A tyrosine sits at the heart of this site on NAD kinase from Porphyromonas, offering a ring to pack against and a hydroxyl for hydrogen bonds.

The target sequence: MIVSVIGSIHQKCSQEDLKDLMNNIIEGSKGHRLRIDKGFFSYLGRMGIKLPYELSSNVKDDPKTDLLISLGGDGTFLRAAKLIAGTSATILGINTGSLGFLTGTCPNELRQMWEDIIEGRYETEVRSMLAISTEINGEVQHYPPVLNEVAILKRDTASMIGVHTFVDGERVATFEGDGLLIATPTGSTAYSLSVGGPIIHPHCPTLLLAPIAPHTLNMRPIVIPDDVVLEMSVTTRNDAILLSSDGYSTPLPGSAKIKVWRSDKEVRIVRHPIHTFYDTLRNKLMWGQDVRGNGQPKHCTKS

The starting design, a 79-residue minibinder: SDEELKEKADEVLSAFARVFAVPEDEFKENGVTVSDEELEYVEKLYEKVKKAAEKNPNFVLRYFPLRRLVERMRKVKAQ

The predicted pose of the binder on its target:
């Protein structure tokens, strides 16, 4: 099998822990093709972790792989997952810091899981993605698929926008405020949570529409089936709005028309053999813990 | 750098997800606490992100939830 590694260049774990993790991956990959993304490989070298130079590869430009390993947090995972979106490849997120919703495997758990991982003896979860297009003066542009969320935002902090929203041609509402966030179930625990959206189990076939700082208190998040086409247009006093996709924003003219729908591309994630989505919720949100002065979210590594 | 600041903002929002998960008047009952050091760190981060959002649109998405986080953390301290 082809095993590829991408990692954050801002690791929180110690040099010794990172070196041990890399040595475990190298040993476990014997008999298979191991590739380490050149940017991460260079970072390891700067950290004093010397690895055979033939392991360095341009994984980002040639993402053909059977297994993609992400070393970091959910942000690193998100960037890595988009490289293999729509392929048969599977991604494994290893968290080198605080536990995440997408990176639920700790480095010390990998040693116990490795034989099953490398031999393909694991379950996978499929995560849906969003497709985006814009139309500006009759010209349509398509964007890369989105794993967590799309947001339509005001550009300036002092202004307001109105997002006129339609589902399959039927008017839903005009969301007045700072903007509108459209999330996948995976994205319901990302920025959507911070703006008041509900948590949605990743297996649900739904989309979440979450108003951002709405001017009226009767605007609530709406959960709808994911087999629809969303169409939005914006009323703004300014001549610019922002389109955000998975945390990256692009200015658009206020005249832009925006479509969002379920992408044909999906991401395949290695399912942790023991820890569930509900285990992650309880840990990250501290549900059901004794909190009289001693509860803290789980960390995977000492810092 | 802007990339480091963005990653810090995303990390902080994830690390304090518990602050968003309970009603504002039930922090104590649900055991949600925030130290003085945590609040000061997040407040400083918010001001950096607010300034960065003036020139880099990638921070606009992060500015809104960080503002909400600071407001809610202050309410935690007030209980």
């Amino acid at each position: 099998m082809i095993v590829s590694v991408i990692g954050s260049i801002h690791q929180k774990c110690s040099q010794e822990d990172l070196k041990d993790l890399m040595n475990n991956i190298i040993e476990g990959s014997k008999g298979h093709r191991l590739r380490i993304d050149k940017g991460f490989f260079s970072y390891l070298g700067r950290m004093g972790i010397k690895l055979p130079y033939e392991l360095s590869s341009n994984v980002k430009d040639d993402p053909k792989t059977d297994l993609l390993i992400s070393l970091g947090g959910d942000g690193t995972f998100l960037r890595a997952a988009k490289l293999i979106a729509g392929t048969s490849a599977t991604i494994l997120g290893i968290n080198t810091g605080s536990l995440g919703f997408l990176t639920g495997t700790c480095p010390n758990e990998l040693r116990q899981m490795w034989e099953d991982i490398i031999e393909g003896r694991y379950e996978t979860e499929v995560r849906s993605m969003l497709a985006i297009s814009t139309e500006i003066n009759g010209e349509v542009q398509h964007y890369p698929p989105v794993l967590n969320e799309v947001a339509i935002l005001k550009r300036d902090t002092a202004s307001m926008i109105g997002v006129h929203t339609f589902v399959d041609g039927e008017r839903v509402a005009t969301f007045e405020g700072d903007g509108l966030l459209i999330a996948t179930p995976t994205g319901s625990t990302a920025y959507s949570l911070s703006v008041g959206g509900p948590i949605i189990h990743p297996h649900c076939p739904t989309l979440l529409l979450a108003p951002i700082a709405p001017h009226t208190l009767n605007m609530r998040p709406i959960v709808i089936p994911d087999d629809v086409v969303l169409e939005m247009s914006v009323t703004t006093r300014n001549d610019a709005i922002l389109l955000s996709s998975d945390g990256y924003s692009t200015p658009l003219p206020g005249s832009a028309k925006i479509k969002v729908w379920r992408s044909d591309k999906e991401v395949r994630i290695v399912r942790h053999p023991i820890h569930t989505f509900y285990d992650t919720l309880r840990n990250k949100l501290m549900w059901g813990q004794d909190v009289r002065g001693n509860g803290q979210p789980k960390h995977c590594t000492k810092s | 750098s802007d990339e480091e600041l963005k990653e810090k903002a995303d990390e902080v929002l994830s690390a304090f997800a518990r602050v968003f998960a309970v009603p504002e008047d039930e922090f104590k009952e649900n055991g949600v606490t925030v130290s003085d050091e945590e609040l000061e760190y997040v407040e400083k981060l918010y001001e950096k992100v607010k300034k960065a959002a003036e020139k880099n649109p990638n921070f606009v998405l992060r500015y809104f939830p960080l503002r909400r986080l600071v407001e809610r953390m202050r309410k935690v301290k007030a209980q």

The binder's first and third helices both reach that tyrosine, target Tyr191. Every structure and outcome here is a computed prediction, not a laboratory measurement. Each step makes a few swaps in the baseline, the best design so far.

## Step 1

Does Glu7Met + Asp10Glu + Ala15Tyr improve affinity? No, predicted affinity drops. In the first helix, Met7 cannot keep the salt bridge to target Arg79, and Glu10 loses the hydrogen bond to target Tyr191. Binder Tyr15 reaches target Gln296 and Pro297, apparently without making up the loss.

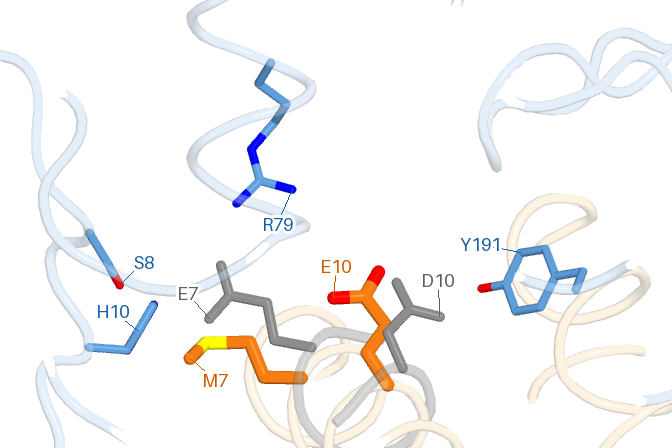
Glu7Met and Asp10Glu near target His10, Arg79 and Tyr191, with old side chains gray, new ones orange and target residues blue. Each close-up shows one of several predicted models, with close polar atoms joined by dashes; a bond that most other predictions lack is treated as absent in the text.

## Step 2

Is Arg18Tyr + Phe64Met an upgrade? No, it is modelled as a sideways move, so the baseline stays. Binder Tyr18 rests on target Leu285 and Met286, as arginine does. In the third helix, Met64 keeps target Lys154 and Asp178 but gives up Leu153 and Ile212.

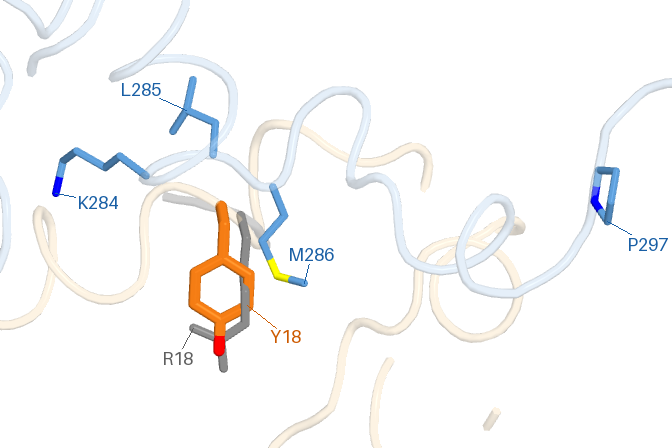
Arg18Tyr beside target Leu285 and Met286.

## Step 3

Would Ala17Val + Pro57His + Val60Tyr make a stronger or weaker binder? Far weaker, by prediction. Binder Val17 and His57 add packing, while Tyr60 leaves target Leu153 for the loop from Arg155 to Thr157. Binder Phe64 also loses target Ile212. These contacts do not readily explain so large a fall.

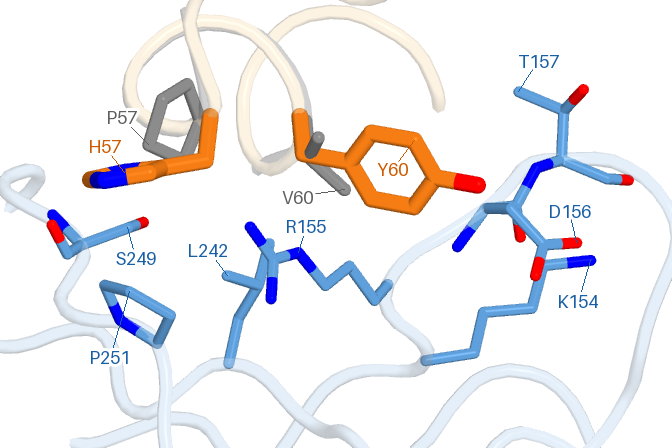
Val60Tyr and Pro57His near target Arg155, Asp156, Leu242 and Ser249.

## Step 4

Is binding lower or higher after Ser14Asn + Phe20Arg? Predicted binding is much lower. Binder Asn14 keeps its hydrogen bonds to target Lys284. Binder Arg20 replaces ring packing on target Ser194 with hydrogen bonds, and binder Arg68 loses its bond to that serine's backbone. Partly burying a charge may cost more than the new bonds repay.

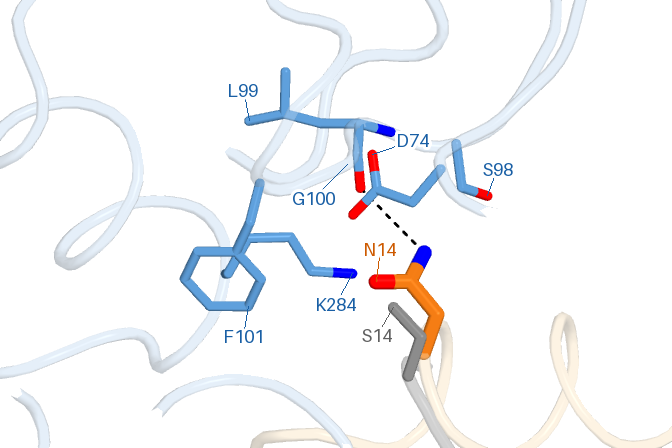
Ser14Asn near target Leu99 and Lys284.

## Step 5

Can you tell whether Glu4Asp + Glu7Asp + Arg62Trp improves affinity? Computed affinity drops sharply. Binder Asp4 still meets target His10, and Asp7 still pairs with target Arg79. In the third helix, however, Trp62 lacks arginine's hydrogen bonds to target Tyr191 and the Gly247 backbone, and the first helix lets go of target Tyr248. Either loss could contribute.

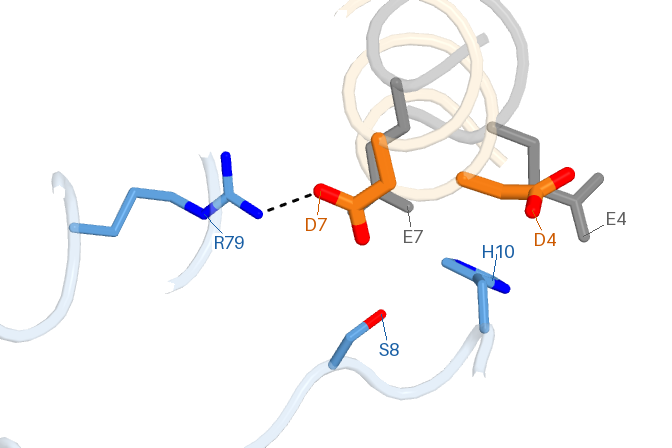
Glu7Asp and Glu4Asp by target Ser8, His10 and Arg79.

## Step 6

Is Asp10Ser + Glu11Asp + Arg62Ala an upgrade on the baseline? No, it is a large predicted downgrade. Shortening binder positions 10 and 62 removes their hydrogen bonds to target Tyr191, and Asp11 loses the salt bridge to target Lys12. Reach seems to matter in this polar network, though no swap is tested alone.

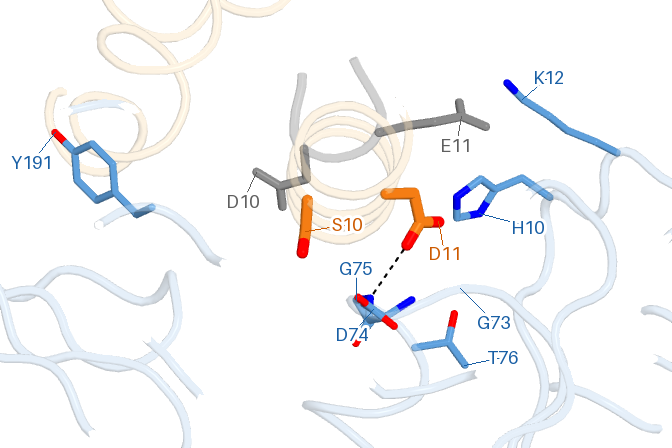
Glu11Asp and Asp10Ser near target Lys12, Asp74 and Tyr191.

## Step 7

With Ala17Val + Phe64Asp, would you call the binder stronger or weaker? Weaker, as modelled. Binder Val17 adds packing around target Leu193 and Leu285. Position 64 trades a ring lying against target Leu153, Lys154, Asp178 and Ile212 for a negative charge close to Asp178. Repulsion and lost packing are plausible causes.

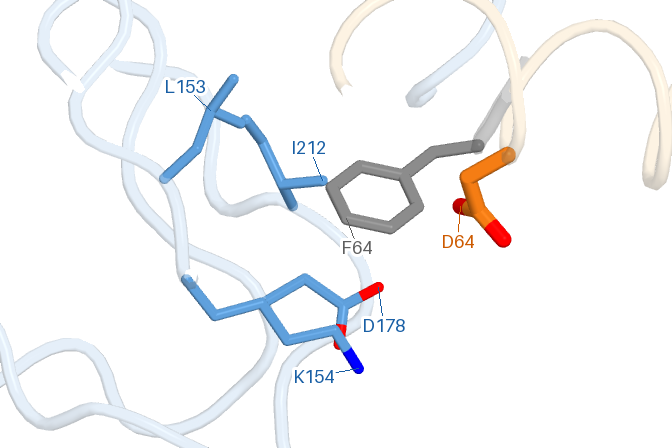
Phe64Asp among target Leu153, Lys154, Asp178 and Ile212.

## Step 8

Does Ala15Lys + Arg18Ile + Leu61Phe leave binding lower or higher? Neither; predicted binding is essentially the same, and the swaps are dropped. Binder Lys15 only grazes the target, and Ile18 keeps target Leu285 and Met286. Binder Phe61 spreads onto target Ala151 and Ser244, among others, a gain perhaps offset as the first helix loses target Tyr248.

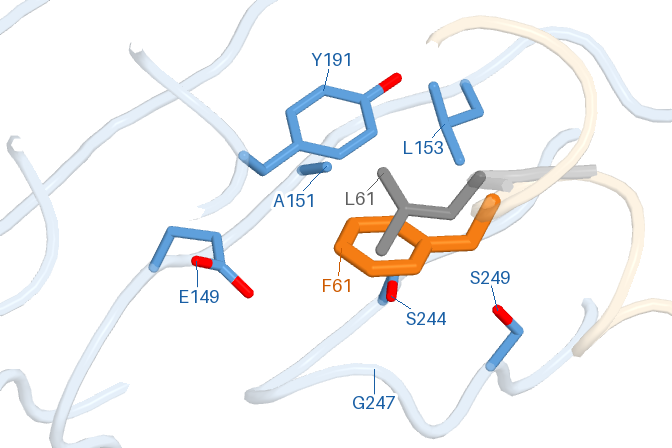
Leu61Phe among target Ala151, Leu153, Tyr191 and Ser244.

## Step 9

Does affinity improve with Arg18Met + Ala21Phe + Arg67His? No, it is expected to drop. Binder Met18 preserves the old packing, and Phe21 adds target Leu193 and Ile199. But binder His67, shorter and mostly uncharged, forfeits the salt bridge to target Asp178, which may outweigh that gain.

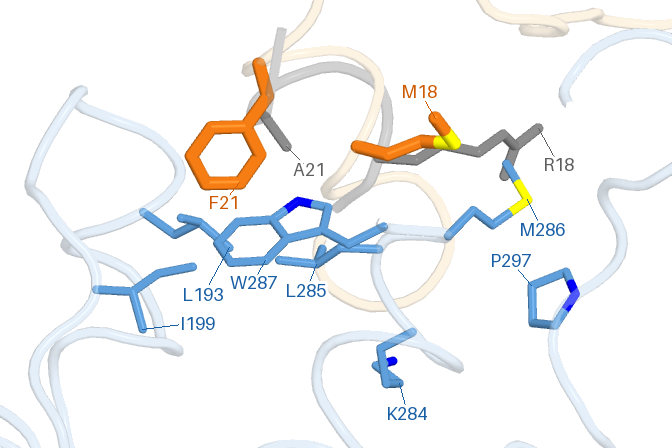
Arg18Met and Ala21Phe near target Leu193, Ile199, Leu285 and Met286.

## Step 10

Would Lys6Gln + Ser14Gln be an upgrade? No, the prediction is a sideways move, and the starting design remains the baseline. Binder Gln6 only brushes target Tyr248, where lysine packs and hydrogen-bonds. Binder Gln14 switches its bonding from target Lys284 to the Thr189 backbone. The original bonds appear replaceable.

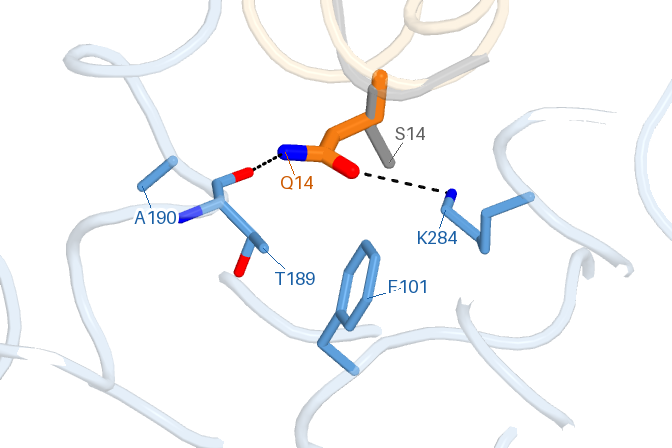
Ser14Gln near target Thr189 and Lys284.

## Step 11

Is the binder stronger or weaker with Lys6Met + Arg18Tyr + Phe64Met? Stronger, by prediction, and this becomes the baseline. Binder Met6 lies against target Tyr248 without lysine's hydrogen bond. Tyr18 covers target Leu285, Met286 and Pro297, while Met64 holds target Lys154 and Asp178.

Only Lys6Met separates this design from step 2, so it makes the difference in this setting. An uncharged, flexible chain may suit the tyrosine ring better.

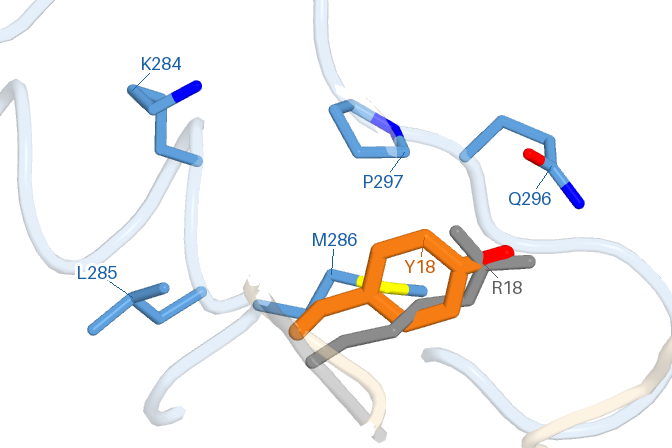
Arg18Tyr beside target Leu285, Met286 and Pro297.

## Step 12

After Ala17Pro + Met64Leu + Val70Leu, is binding lower or higher? Much lower, as computed. Binder Pro17 touches target Lys284 and Leu285, but proline lacks a backbone NH and may distort the first helix. The branched Leu64 loses methionine's packing on target Lys154 and Asp178. Binder position 70 makes no lasting contact either way.

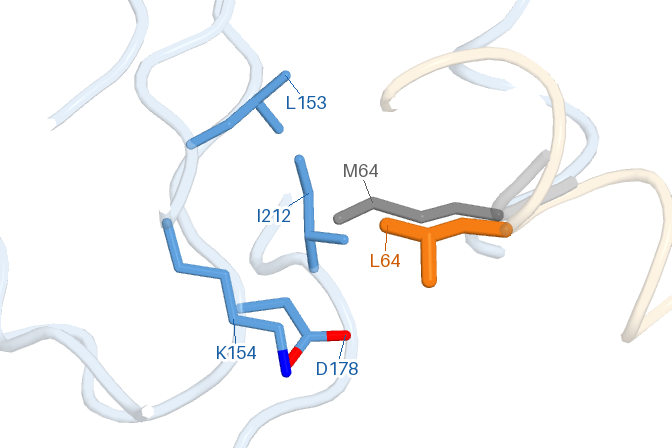
Met64Leu among target Leu153, Lys154, Asp178 and Ile212.

## Step 13

Would you expect Met6Arg + Arg62Phe to improve affinity? Modelled affinity drops. Binder Arg6 stays on target Tyr248 and bonds to the Gly247 backbone. Binder Phe62 leans on target Tyr191 but cannot supply its own bond to Gly247. The cost could lie there, in the return of charge at position 6, or in both.

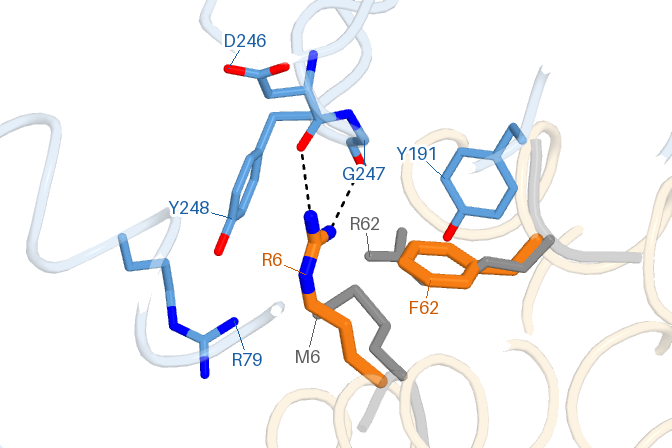
Met6Arg and Arg62Phe near target Tyr191, Gly247 and Tyr248.

## Step 14

Is Phe20Leu + Glu29Ile + Asn30Phe an upgrade? No, it is a predicted downgrade. The binder's smaller Leu20 keeps target Ser194 but loses Leu193, suggesting that the ring's reach is useful. Positions 29 and 30, in a binder loop, become hydrophobic without finding firm contact.

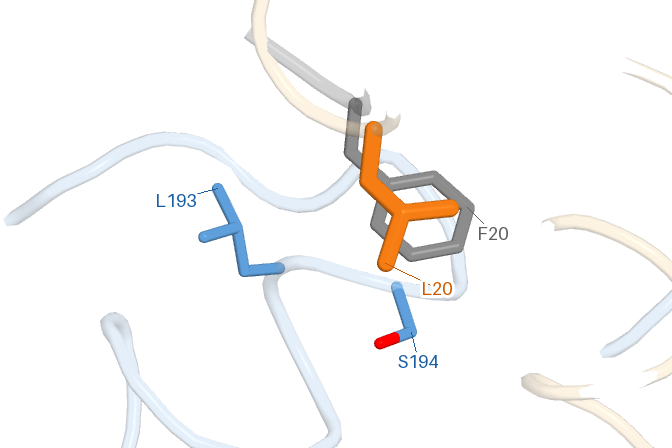
Phe20Leu beside target Leu193 and Ser194.

## Step 15

Would Leu13His + Ala15Thr give a stronger or weaker binder? Neither; predicted binding is comparable, so the baseline stands. Binder His13 keeps the packing on target Tyr191 and adds a hydrogen bond to Ser194, which may only repay the cost of shedding water. Binder Thr15 stays at the fringe.

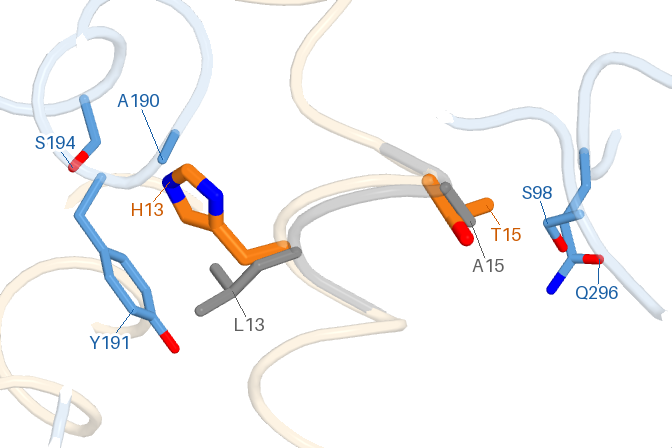
Leu13His and Ala15Thr near target Ser98, Tyr191 and Ser194.

## Step 16

Is binding lower or higher with Asn56Asp + Pro65Leu? Higher, by prediction, and both swaps are kept. Where proline meets only target Tyr191, Leu65 also reaches target Ser194, and binder Arg62 regains its hydrogen bond to Tyr191. Leucine may also steady the third helix, as may Asp56, which lies just before it, clear of the target. Their contributions cannot be separated.

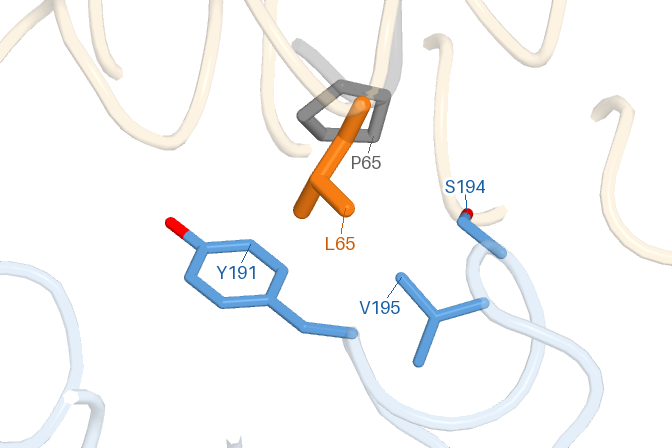
Pro65Leu beside target Tyr191, Ser194 and Val195.

## What the target wants

The best design carries Lys6Met + Arg18Tyr + Asn56Asp + Phe64Met + Pro65Leu. It is predicted to bind far better than the start, with a confidently modelled interface.

Its sequence: SDEELMEKADEVLSAFAYVFAVPEDEFKENGVTVSDEELEYVEKLYEKVKKAAEKDPNFVLRYMLLRRLVERMRKVKAQ

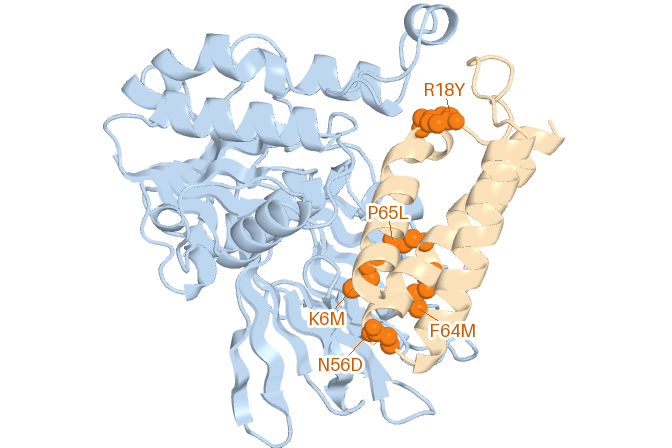
The final complex, with the target pale blue, the binder pale orange and the changed side chains as orange spheres.

The predictions favor surrounding target Tyr191 with both polar and hydrophobic partners: hydrogen bonds from binder Asp10 and Arg62, and packing from binder Leu13, Leu61 and Leu65. Around that center, they favor keeping the salt bridges from binder Glu7, Glu11 and Arg67 to target Arg79, Lys12 and Asp178, respectively.

They also favor methionine at binder position 6 near target Tyr248, phenylalanine at 20 against target Leu193 and Ser194, and methionine or phenylalanine at 64. Position 18 looks tolerant, since varied side chains cover target Leu285 and Met286.

Designs fare worse whenever they replace binder Arg62, Phe20 or Ala17, or put an acid beside target Asp178, although each of those swaps comes with others. Extra contacts alone do not ensure better predicted binding, so avoid adding bulk at the expense of an existing salt bridge or well-placed hydrogen bond.